Researcher: The target is acyl carrier protein: MFDKIAEIIASQLRADQADITEDTNVMEDLGADSLDVVEILMAIEENFGVSVSDDEIPNLKTVRDIVEYVESNM

The starting binder is an antibody Fv: VH: QVKLQQSGAEFVKAGASVKLSCKTSGYTFTDLVIHWVKQSPGQGLEWIGEIRPKNDRKNYNQKFKGKATLTVDKSSSTAYMHLNSLTSEDSAVYYCTSQKRGLSSWGQGTTVTVSS VL: DIELTQSPLSLPVSLGDQASISCTSSQSLLDEYVPTRLHWYLQKPGQSPKLLIYTVSNRFSGVPDRFSGSGSGTDFTLKISRVEAADLGIYFCSQSLGTTDTFGGGTKLEIK

Modelled complex:
């Protein structure tokens, strides 16, 4: 799951996937804004069938947070 | 809506350097992605590069590595492009533009004219 | 780099005509996880480029519905159902797959 989520993030943010780890903060380390995060989560919903409620978005800061959320809600 | 106000026209000699500015307003600067685009007279558009002010992350077109340097000043909400070692081939209009879904907001352009 | 080839280079029309502009990519723009990043811009005389269509077929805010985009993979089309005087200018496609953007060479929409 990590590799697939990292591919989505790298593609959305035009980043090198090799630089992404579970501890990577999507906004702080990769420079994502709130629209980027929404678009990443839309791609996750399209590919894995997992939607993220607006209440949960502030809790998803690291790649690990996103991977754990997706795996828990599949 | 993001507004991008670019610096005025530059008339410079070959071999000189120039620093172009792009002042932003109407949106949080650290949430932007600022791109720079070159348009030569009678020609198409060439992408120079992008910078994310939040973390200073940059991507350059390989053609412009060594020619262009992108920087930002968060305190003034301003992006800059430095062009070095100017030649007549650098004479063009240079745009700054911001990305949302595509390059959604464009500055008015800065004309650079390089004389020999 | 991904090369974008536009056709035609010049497109003379009468007002009210349908216009069709082609953009062909040197390699597939498909991405496994994200929408295809093929965009269209219009540059009117004396103005900066303006975004028309993002991700193949989505009209940017304020763009009339007479503009439509389509295509996939390597072949993309911008259509204008009824050309108005305000539509004259140079049309560019662009791609933003990976870390380097490229633009097509442009198509000039002009009066016959």
């Amino acid at each position: 799951m990590f590799d697939k989520i990292a591919e989505i993030i790298a593609s959305q943010l035009r980043a090198d996937q090799a630089d992404i780890t579970e501890d990577t903060n999507v906004m702080e380390d990769l420079g994502a804004d709130s629209l980027d995060v929404v678009e990443i989560l839309m791609a996750i919903e399209e590919n894995f069938g997992v939607s993220v409620s607006d209440d949960e978005i502030p809790n998803l800061k690291t790649v690990r947070d996103i991977v754990e959320y997706v795996e828990s809600n599949m | 809506q993001v507004k991008l106000q670019q610096s005025g026209a530059e008339f410079v000699k070959a071999g000189a350097s120039v620093k172009l500015s792009c002042k932003t307003s109407g949106y949080t600067f650290t949430d932007l992605v600022i791109h720079w685009v070159k348009q030569s007279p009678g020609q198409g558009l060439e992408w120079i590069g992008e910078i994310r002010p939040k973390n200073d992350r940059k991507n350059y077109n390989q053609k412009f590595k060594g020619k262009a340097t992108l920087t930002v000043d968060k305190s003034s909400s301003t992006a800059y492009m430095h062009l070095n070692s100017l030649t007549s081939e650098d004479s063009a209009v240079y745009y700054c533009t911001s990305q949302k879904r595509g390059l959604s907001s464009w500055g008015q352009g800065t004309t650079v004219t390089v004389s020999s | 780099d991904i090369e974008l080839t536009q056709s035609p280079l010049s497109l003379p029309v009468s007002l009210g005509d349908q216009a069709s502009i082609s953009c062909t990519s040197s390699q597939s723009l498909l991405d496994e996880y994200v929408p295809t990043r093929l965009h269209w811009y219009l540059q009117k005389p004396g103005q900066s480029p303006k975004l028309l269509i993002y991700t193949v077929s989505n009209r940017f805010s304020g763009v009339p519905d007479r503009f439509s985009g389509s295509g996939s993979g390597t072949d993309f089309t911008l259509k204008i159902s009824r050309v108005e005087a305000a539509d004259l200018g140079i049309y560019f496609c662009s791609q933003s797959l990976g870390t380097t953007d490229t633009f097509g060479g442009g198509t000039k929409l002009e009066i016959k």

Where do they meet?

Modeller: The structures and binding changes here are all computed predictions, not observations. HC and LC mark the binder's heavy and light chains, each numbered sequentially, and residues without a prefix are the target's.

The site spans several helices and their connecting loops. Target Arg14 forms salt bridges with HC Glu50 and LC Asp101 and hydrogen bonds with the backbone of CDR-L3. CDR-H2 meets the target backbone around Leu13 and Leu30, CDR-H3 faces the acidic stretch around Asp36 and Glu39, and CDR-L1 lies along Glu7 to Gln12.

Researcher: Tell me if histidine in place of HC Arg101 compromises binding.

Modeller: It doesn't; it strengthens predicted binding. The arginine forms a salt bridge with Glu39, whereas histidine hydrogen bonds to Asp33, Asp36 and Glu39 and rests against Leu35 and Asp36. Its neighbour HC Lys100 also gains a salt bridge with Asp36. The compact polar ring seems to fit this acidic patch better. This variant becomes the reference.

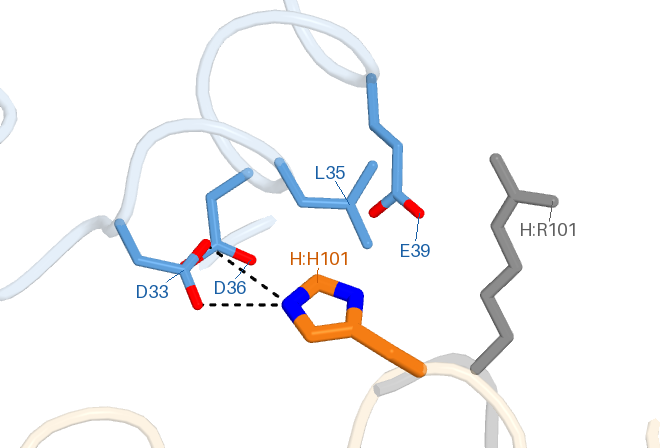
Histidine (orange) in place of HC Arg101 (gray), with target Asp33, Leu35, Asp36 and Glu39 in blue. These views use one predicted model apiece and draw its polar contacts as dashes; the text goes by what most predictions agree on, which may be fewer bonds.

Researcher: Would lysine in place of HC Arg52, methionine in place of LC Tyr33 and threonine in place of LC Ser96 make it bind any differently?

Modeller: Yes, it is predicted to bind far more weakly. In the reference, HC Arg52 bonds to the Leu13 and Gly31 backbone and pairs with Asp36, LC Tyr33 lies against Glu7, Ile8 and Asn47, and the LC Ser96 backbone bonds to Arg14. The variant cannot be placed reliably, and no single edit can be blamed.

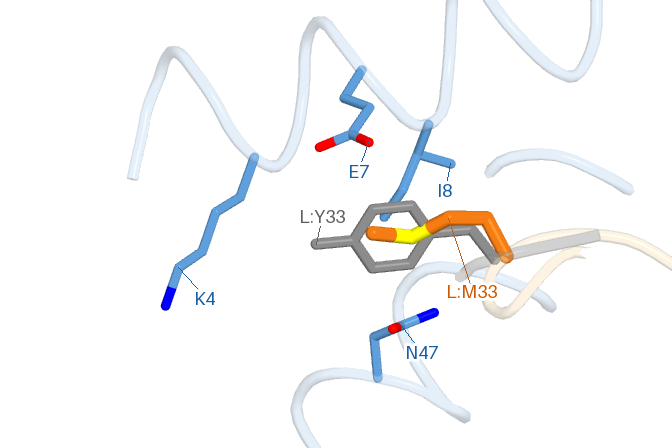
Methionine in place of LC Tyr33, with target Lys4, Glu7, Ile8 and Asn47.

Researcher: If the binder carried methionine in place of HC Arg57, would binding get stronger?

Modeller: No, it is expected to weaken instead. Arginine hydrogen bonds to the backbone of Leu13, Arg14 and Leu30 and sits against Ala15 and Leu30. Methionine only grazes Leu13 and Leu30, probably because its side chain has no hydrogen bond donor to offer backbone carbonyls.

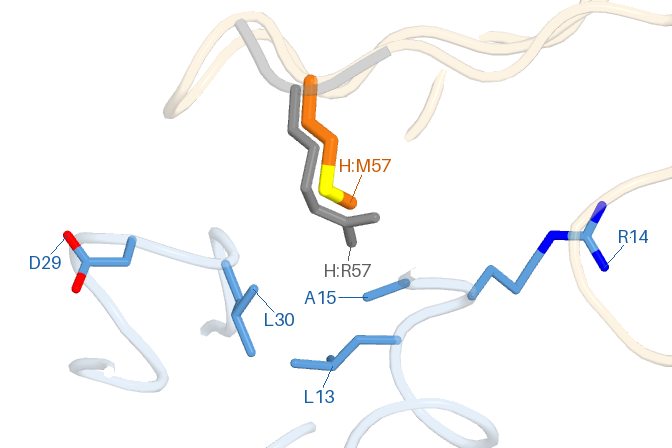
Methionine in place of HC Arg57, with target Leu13, Arg14, Ala15 and Leu30.

Researcher: Is tryptophan in place of LC Thr100 likely to hurt the interaction?

Modeller: Yes, the prediction is that it hurts. Threonine hardly reaches Arg14, and tryptophan gains a backbone hydrogen bond to it, but neighbouring LC Thr99 loses both its bond and its packing there. The bulky ring may disturb the loop.

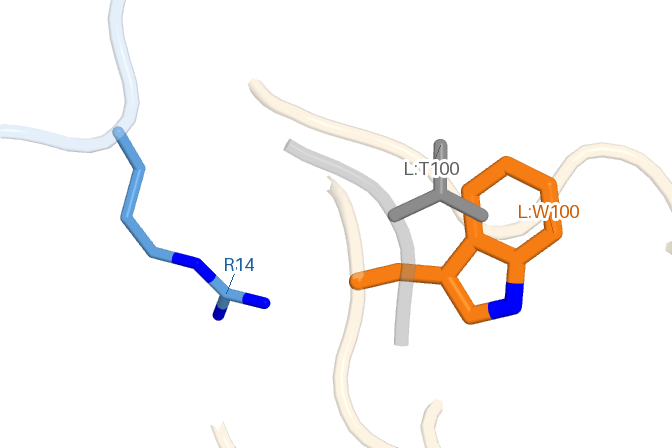
Tryptophan in place of LC Thr100, with target Arg14.

Researcher: Is binding diminished with phenylalanine in place of HC Arg57?

Modeller: Yes, predicted binding is greatly diminished. There is no dependable bound structure to inspect, but a rigid nonpolar ring cannot supply arginine's hydrogen bonds to the target backbone.

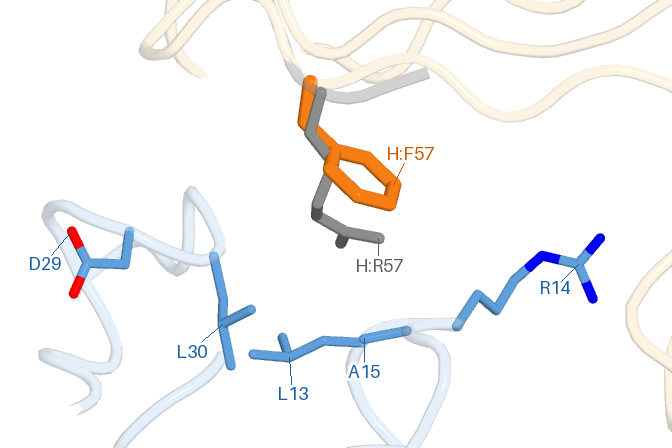
Phenylalanine in place of HC Arg57, overlaid on the reference pose, with target Leu13, Arg14 and Leu30.

Researcher: Would one anticipate poorer binding with tyrosine in place of HC Arg57?

Modeller: Yes, much weaker binding is anticipated, and the variant's placement is uncertain. A hydroxyl on a ring is apparently no substitute for arginine's long, flexible reach and charged tip.

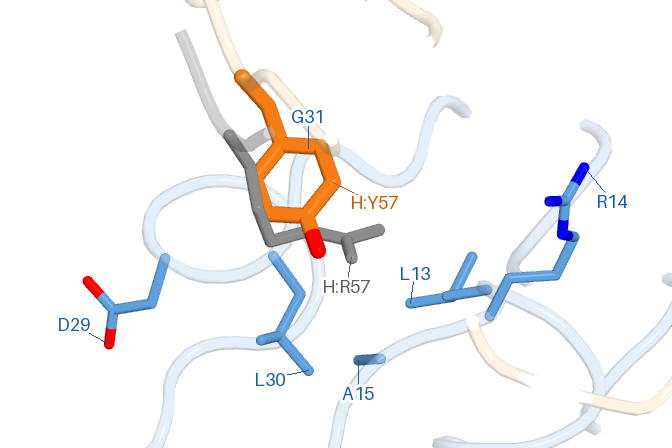
Tyrosine in place of HC Arg57, with target Leu13, Arg14, Leu30 and Gly31.

Researcher: Tell me if phenylalanine in place of HC Lys100, leucine in place of LC Asp31 and tryptophan in place of LC Leu97 compromise binding.

Modeller: Yes, modelled binding is compromised. Phenylalanine trades lysine's salt bridges with Asp33 and Asp36 for contact with Leu35, while HC His101 loses its hydrogen bonds to those aspartates and its packing against Leu35. The new leucine gives up a hydrogen bond to Ser11, and tryptophan finds no lasting contact where LC Leu97 brushed Arg14. Lost polar contacts are a plausible cause, though the edits cannot be separated.

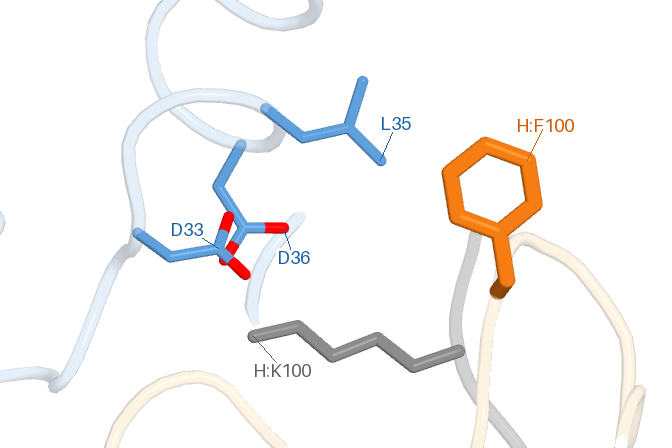
Phenylalanine in place of HC Lys100, with target Asp33, Leu35 and Asp36.

Researcher: Would serine in place of LC Thr99 leave binding any different from the reference?

Modeller: Yes, far weaker in the prediction. Threonine nestles against Arg14 and Ala15 and bonds to Arg14 through its backbone, whereas serine only skims Arg14. Threonine's extra methyl group may provide packing and help shape the loop.

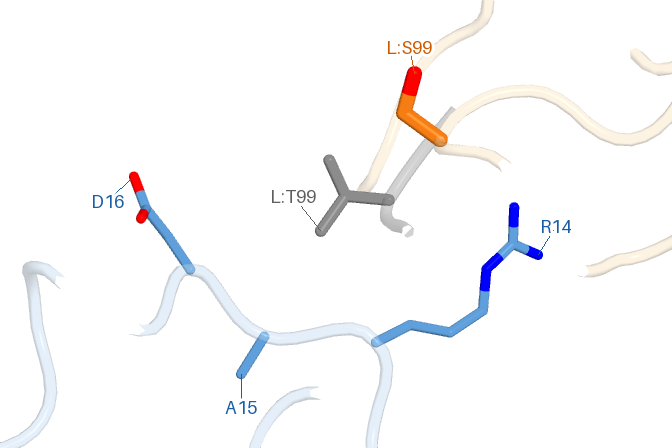
Serine in place of LC Thr99, with target Arg14, Ala15 and Asp16.

Researcher: With serine in place of LC Asp101, would binding get stronger?

Modeller: Yes, it is predicted to get stronger. The salt bridge with Arg14 becomes a hydrogen bond, the LC Thr100 backbone gains a bond to Arg14, and LC Arg37 gains one to the Gln12 backbone. A small neutral residue may let the loop settle differently around Arg14. LC Thr99 loses its Arg14 contacts, however, so the contacts explain the gain only partly. This variant is the new reference.

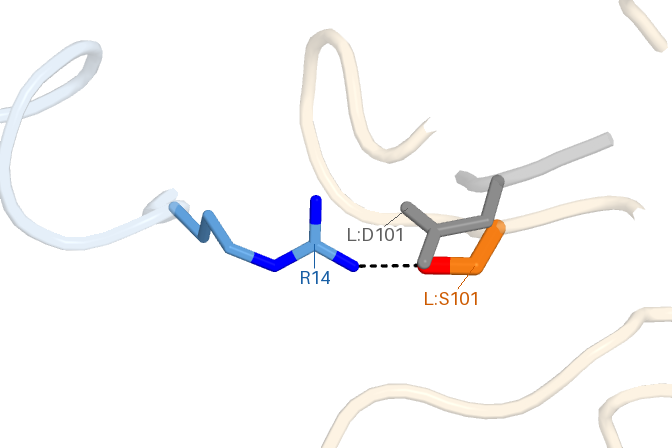
Serine in place of LC Asp101, with target Arg14.

Researcher: Are tyrosine in place of HC Arg52, glycine in place of HC Asp56 and glycine in place of LC Ser96 likely to hurt the interaction?

Modeller: No, together they are expected to help. Tyrosine keeps the bond to the Leu13 backbone but gives up arginine's links to Gly31 and Asp36. HC position 56 has no stable target contact before or after, and LC Gly96 keeps the backbone bond to Arg14. Elsewhere, HC Asn55 gains a bond to the Glu28 backbone, LC Tyr33 gains one to Glu7, and LC Thr99 rests against Arg14 again. The loops may be seated better, but no single edit can take the credit. All three pass into the reference.

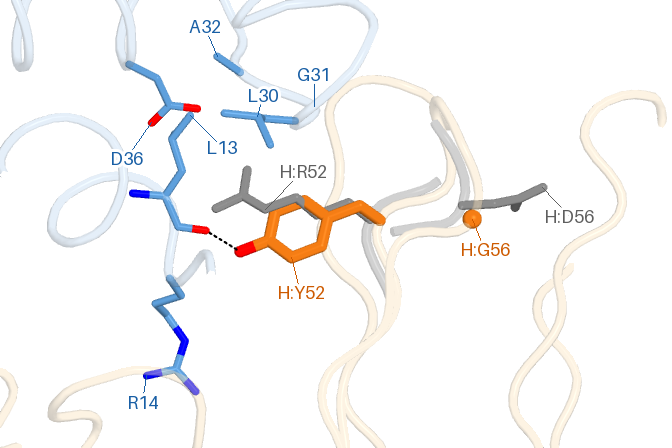
Tyrosine in place of HC Arg52 and glycine in place of HC Asp56, with target Leu13, Leu30, Gly31 and Asp36.

Researcher: Is binding diminished with phenylalanine in place of HC Tyr52, tyrosine in place of HC Arg57 and glutamate in place of LC Tyr33?

Modeller: Yes, computed binding falls sharply, and no trustworthy complex emerges. The edits remove the tyrosine hydroxyl near Leu13, the arginine that holds the target backbone, and the ring lying on Glu7, Ile8, Ser11 and Asn47. The HC Arg57 edit was very damaging alone, so this says little about the others.

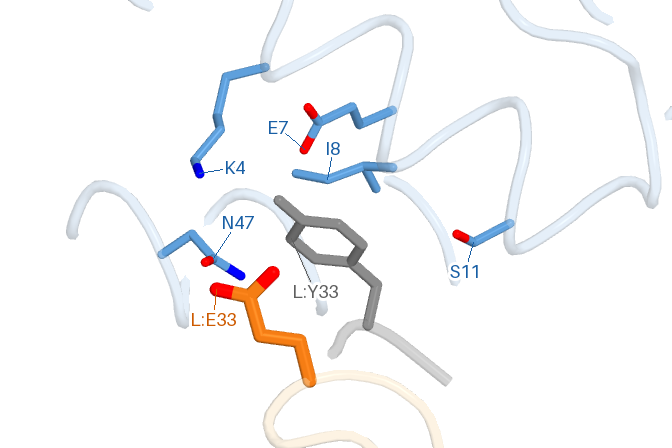
Glutamate in place of LC Tyr33, overlaid on the reference pose, with target Glu7, Ile8, Ser11 and Asn47.

Researcher: Would one anticipate poorer binding with tyrosine in place of LC Leu97?

Modeller: No, comparable binding is anticipated. Either residue makes only glancing contact with Arg14, and LC Asp31 loses its hydrogen bond to Ser11 at no evident cost. The reference keeps leucine.

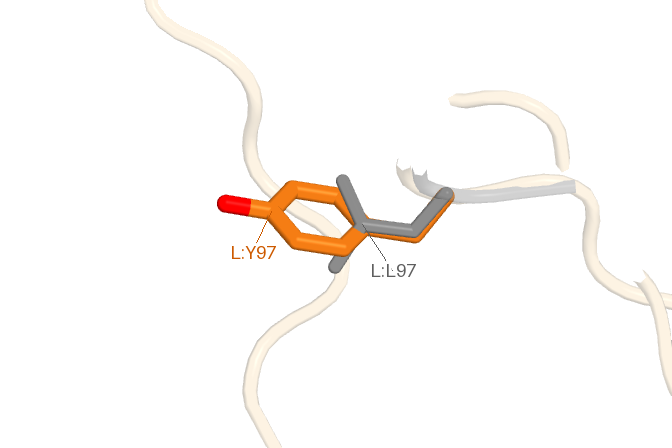
Tyrosine in place of LC Leu97, with no target residue near enough to be drawn.

Researcher: Tell me if phenylalanine in place of HC Tyr52, tyrosine in place of HC Lys100 and glutamate in place of LC Asp31 compromise binding.

Modeller: Yes, predicted binding is severely compromised. Phenylalanine, lacking the hydroxyl, loses the bond to the Leu13 backbone. The new tyrosine leans on Leu35 instead of pairing with Asp33 and Asp36, and HC His101 loses its hold on Asp33 and Leu35. Glutamate preserves the Ser11 bond, so the HC edits look the likelier causes, though neither is isolated.

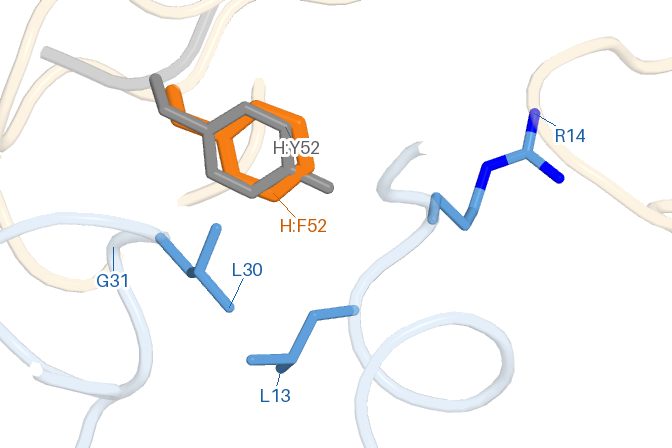
Phenylalanine in place of HC Tyr52, with target Leu13, Arg14, Leu30 and Gly31.

Researcher: Would proline in place of LC Tyr33, isoleucine in place of LC Val34 and valine in place of LC Gly96 make it bind any differently?

Modeller: Yes, far more weakly by prediction, with no reliable bound arrangement. In the reference, the tyrosine and LC Val34 cover the helix from Glu7 to Gln12, and the glycine backbone bonds to Arg14. Losing the aromatic ring or crowding either loop could be responsible.

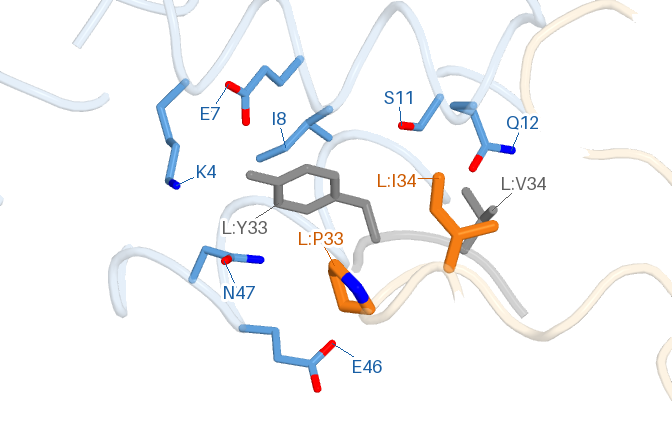
Proline in place of LC Tyr33 and isoleucine in place of LC Val34, overlaid on the reference pose, with target Glu7, Ile8, Ser11, Gln12 and Asn47.

Researcher: If the binder carried proline in place of LC Thr99, would binding get stronger?

Modeller: No, modelled binding weakens instead. Proline gains a backbone hydrogen bond to Arg14 but loses threonine's snug fit against Arg14 and Ala15. Serine loses that fit too, which suggests that threonine's shape matters here.

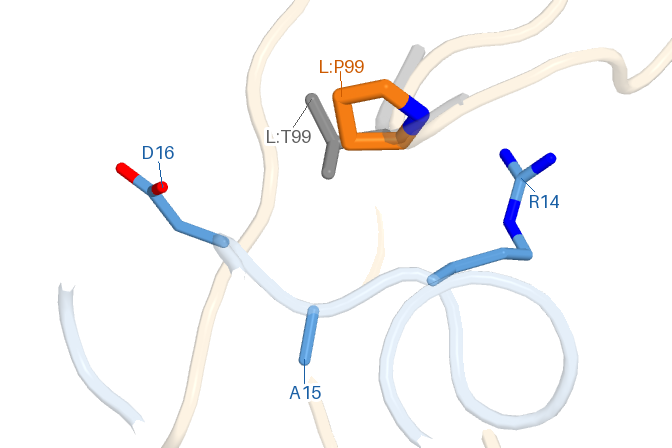
Proline in place of LC Thr99, with target Arg14, Ala15 and Asp16.

Researcher: Is lysine in place of HC Asn59 likely to hurt the interaction?

Modeller: Yes, it is predicted to hurt badly. Asparagine hydrogen bonds to the Arg14 backbone. The variant's contacts are too uncertain to read, but a longer, positive side chain may fit poorly beside that target arginine.

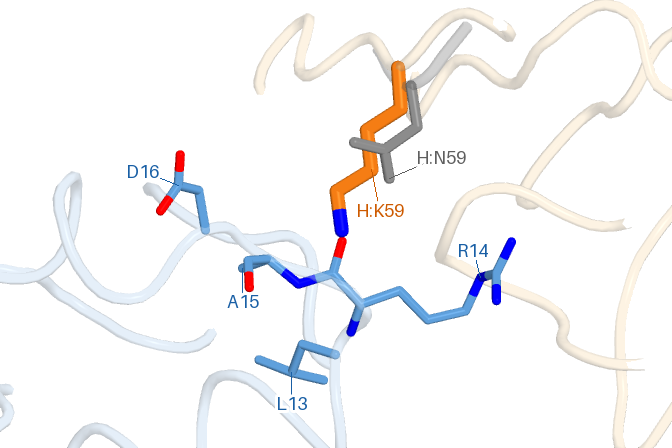
Lysine in place of HC Asn59, overlaid on the reference pose, with target Leu13, Arg14, Ala15 and Asp16.

Researcher: Is binding diminished with isoleucine in place of HC His101?

Modeller: Yes, computed binding is diminished. Isoleucine still lies against Leu35 but loses histidine's hydrogen bonds to Asp33 and Asp36. Nonpolar contact alone seems insufficient at this acidic patch.

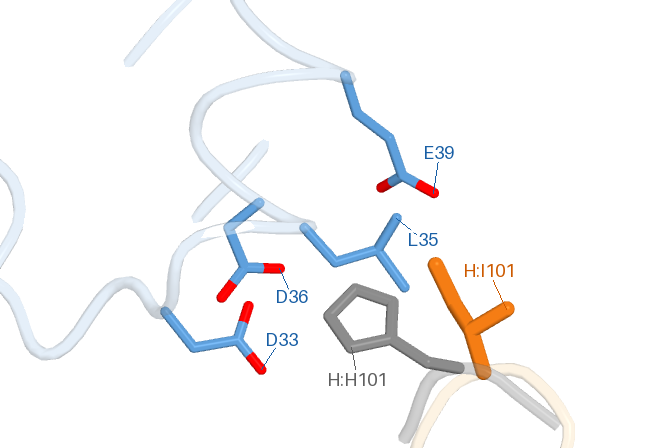
Isoleucine in place of HC His101, with target Asp33, Leu35, Asp36 and Glu39.

Researcher: Would one anticipate poorer binding with glycine in place of HC Asn55?

Modeller: No, similar binding is anticipated. Asparagine bonds to the backbone of Glu28 and Asp29, which glycine scarcely reaches. The contacts don't explain why that loss is tolerated. The reference keeps asparagine.

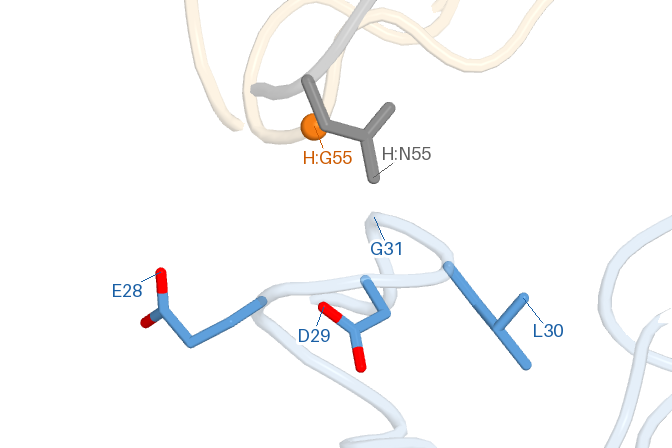
Glycine in place of HC Asn55, with target Glu28, Asp29, Leu30 and Gly31.

Researcher: Which design is best overall?

Modeller: The current reference, which carries HC Tyr52, HC Gly56, HC His101, LC Gly96 and LC Ser101. It is predicted to bind far better than the starting design, and its interface is modelled with confidence.

Its sequence is: VH: QVKLQQSGAEFVKAGASVKLSCKTSGYTFTDLVIHWVKQSPGQGLEWIGEIYPKNGRKNYNQKFKGKATLTVDKSSSTAYMHLNSLTSEDSAVYYCTSQKHGLSSWGQGTTVTVSS VL: DIELTQSPLSLPVSLGDQASISCTSSQSLLDEYVPTRLHWYLQKPGQSPKLLIYTVSNRFSGVPDRFSGSGSGTDFTLKISRVEAADLGIYFCSQGLGTTSTFGGGTKLEIK

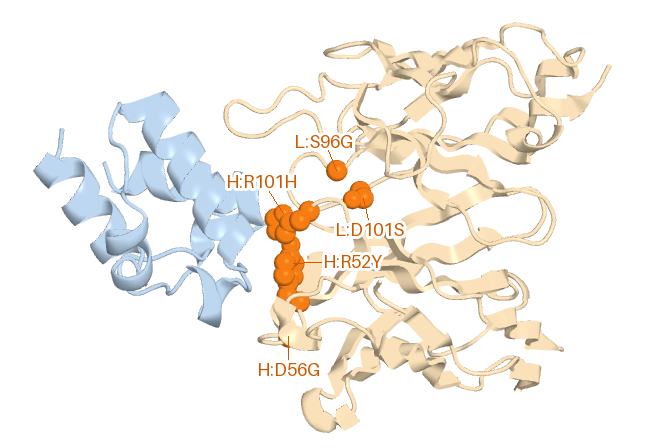
The whole final complex, with the target pale blue, the binder pale orange and the side chains that differ from the start as orange spheres.

Researcher: What does this target want from a binder?

Modeller: The predictions favor surrounding target Arg14 with hydrogen bond partners, largely the CDR-L3 backbone, alongside a salt bridge from HC Glu50. Small, neutral serine does better than aspartate at LC position 101, and threonine does best of the residues compared at LC position 99.

They also favor donors for the target's exposed backbone around Leu13, Arg14 and Leu30, especially HC Arg57 and HC Asn59. At Asp33 and Asp36, they favor the compact polar ring of HC His101. The positive charge of HC Lys100, the hydroxyl of HC Tyr52 and the ring of LC Tyr33 also look useful, though that evidence comes from combined edits.

They disfavor nonpolar or aromatic replacements for HC Arg57, lysine at HC position 59, isoleucine at HC position 101, serine or proline at LC position 99, and tryptophan at LC position 100. There is some latitude at HC position 55 and LC position 97, where glycine and tyrosine respectively leave predicted binding about the same.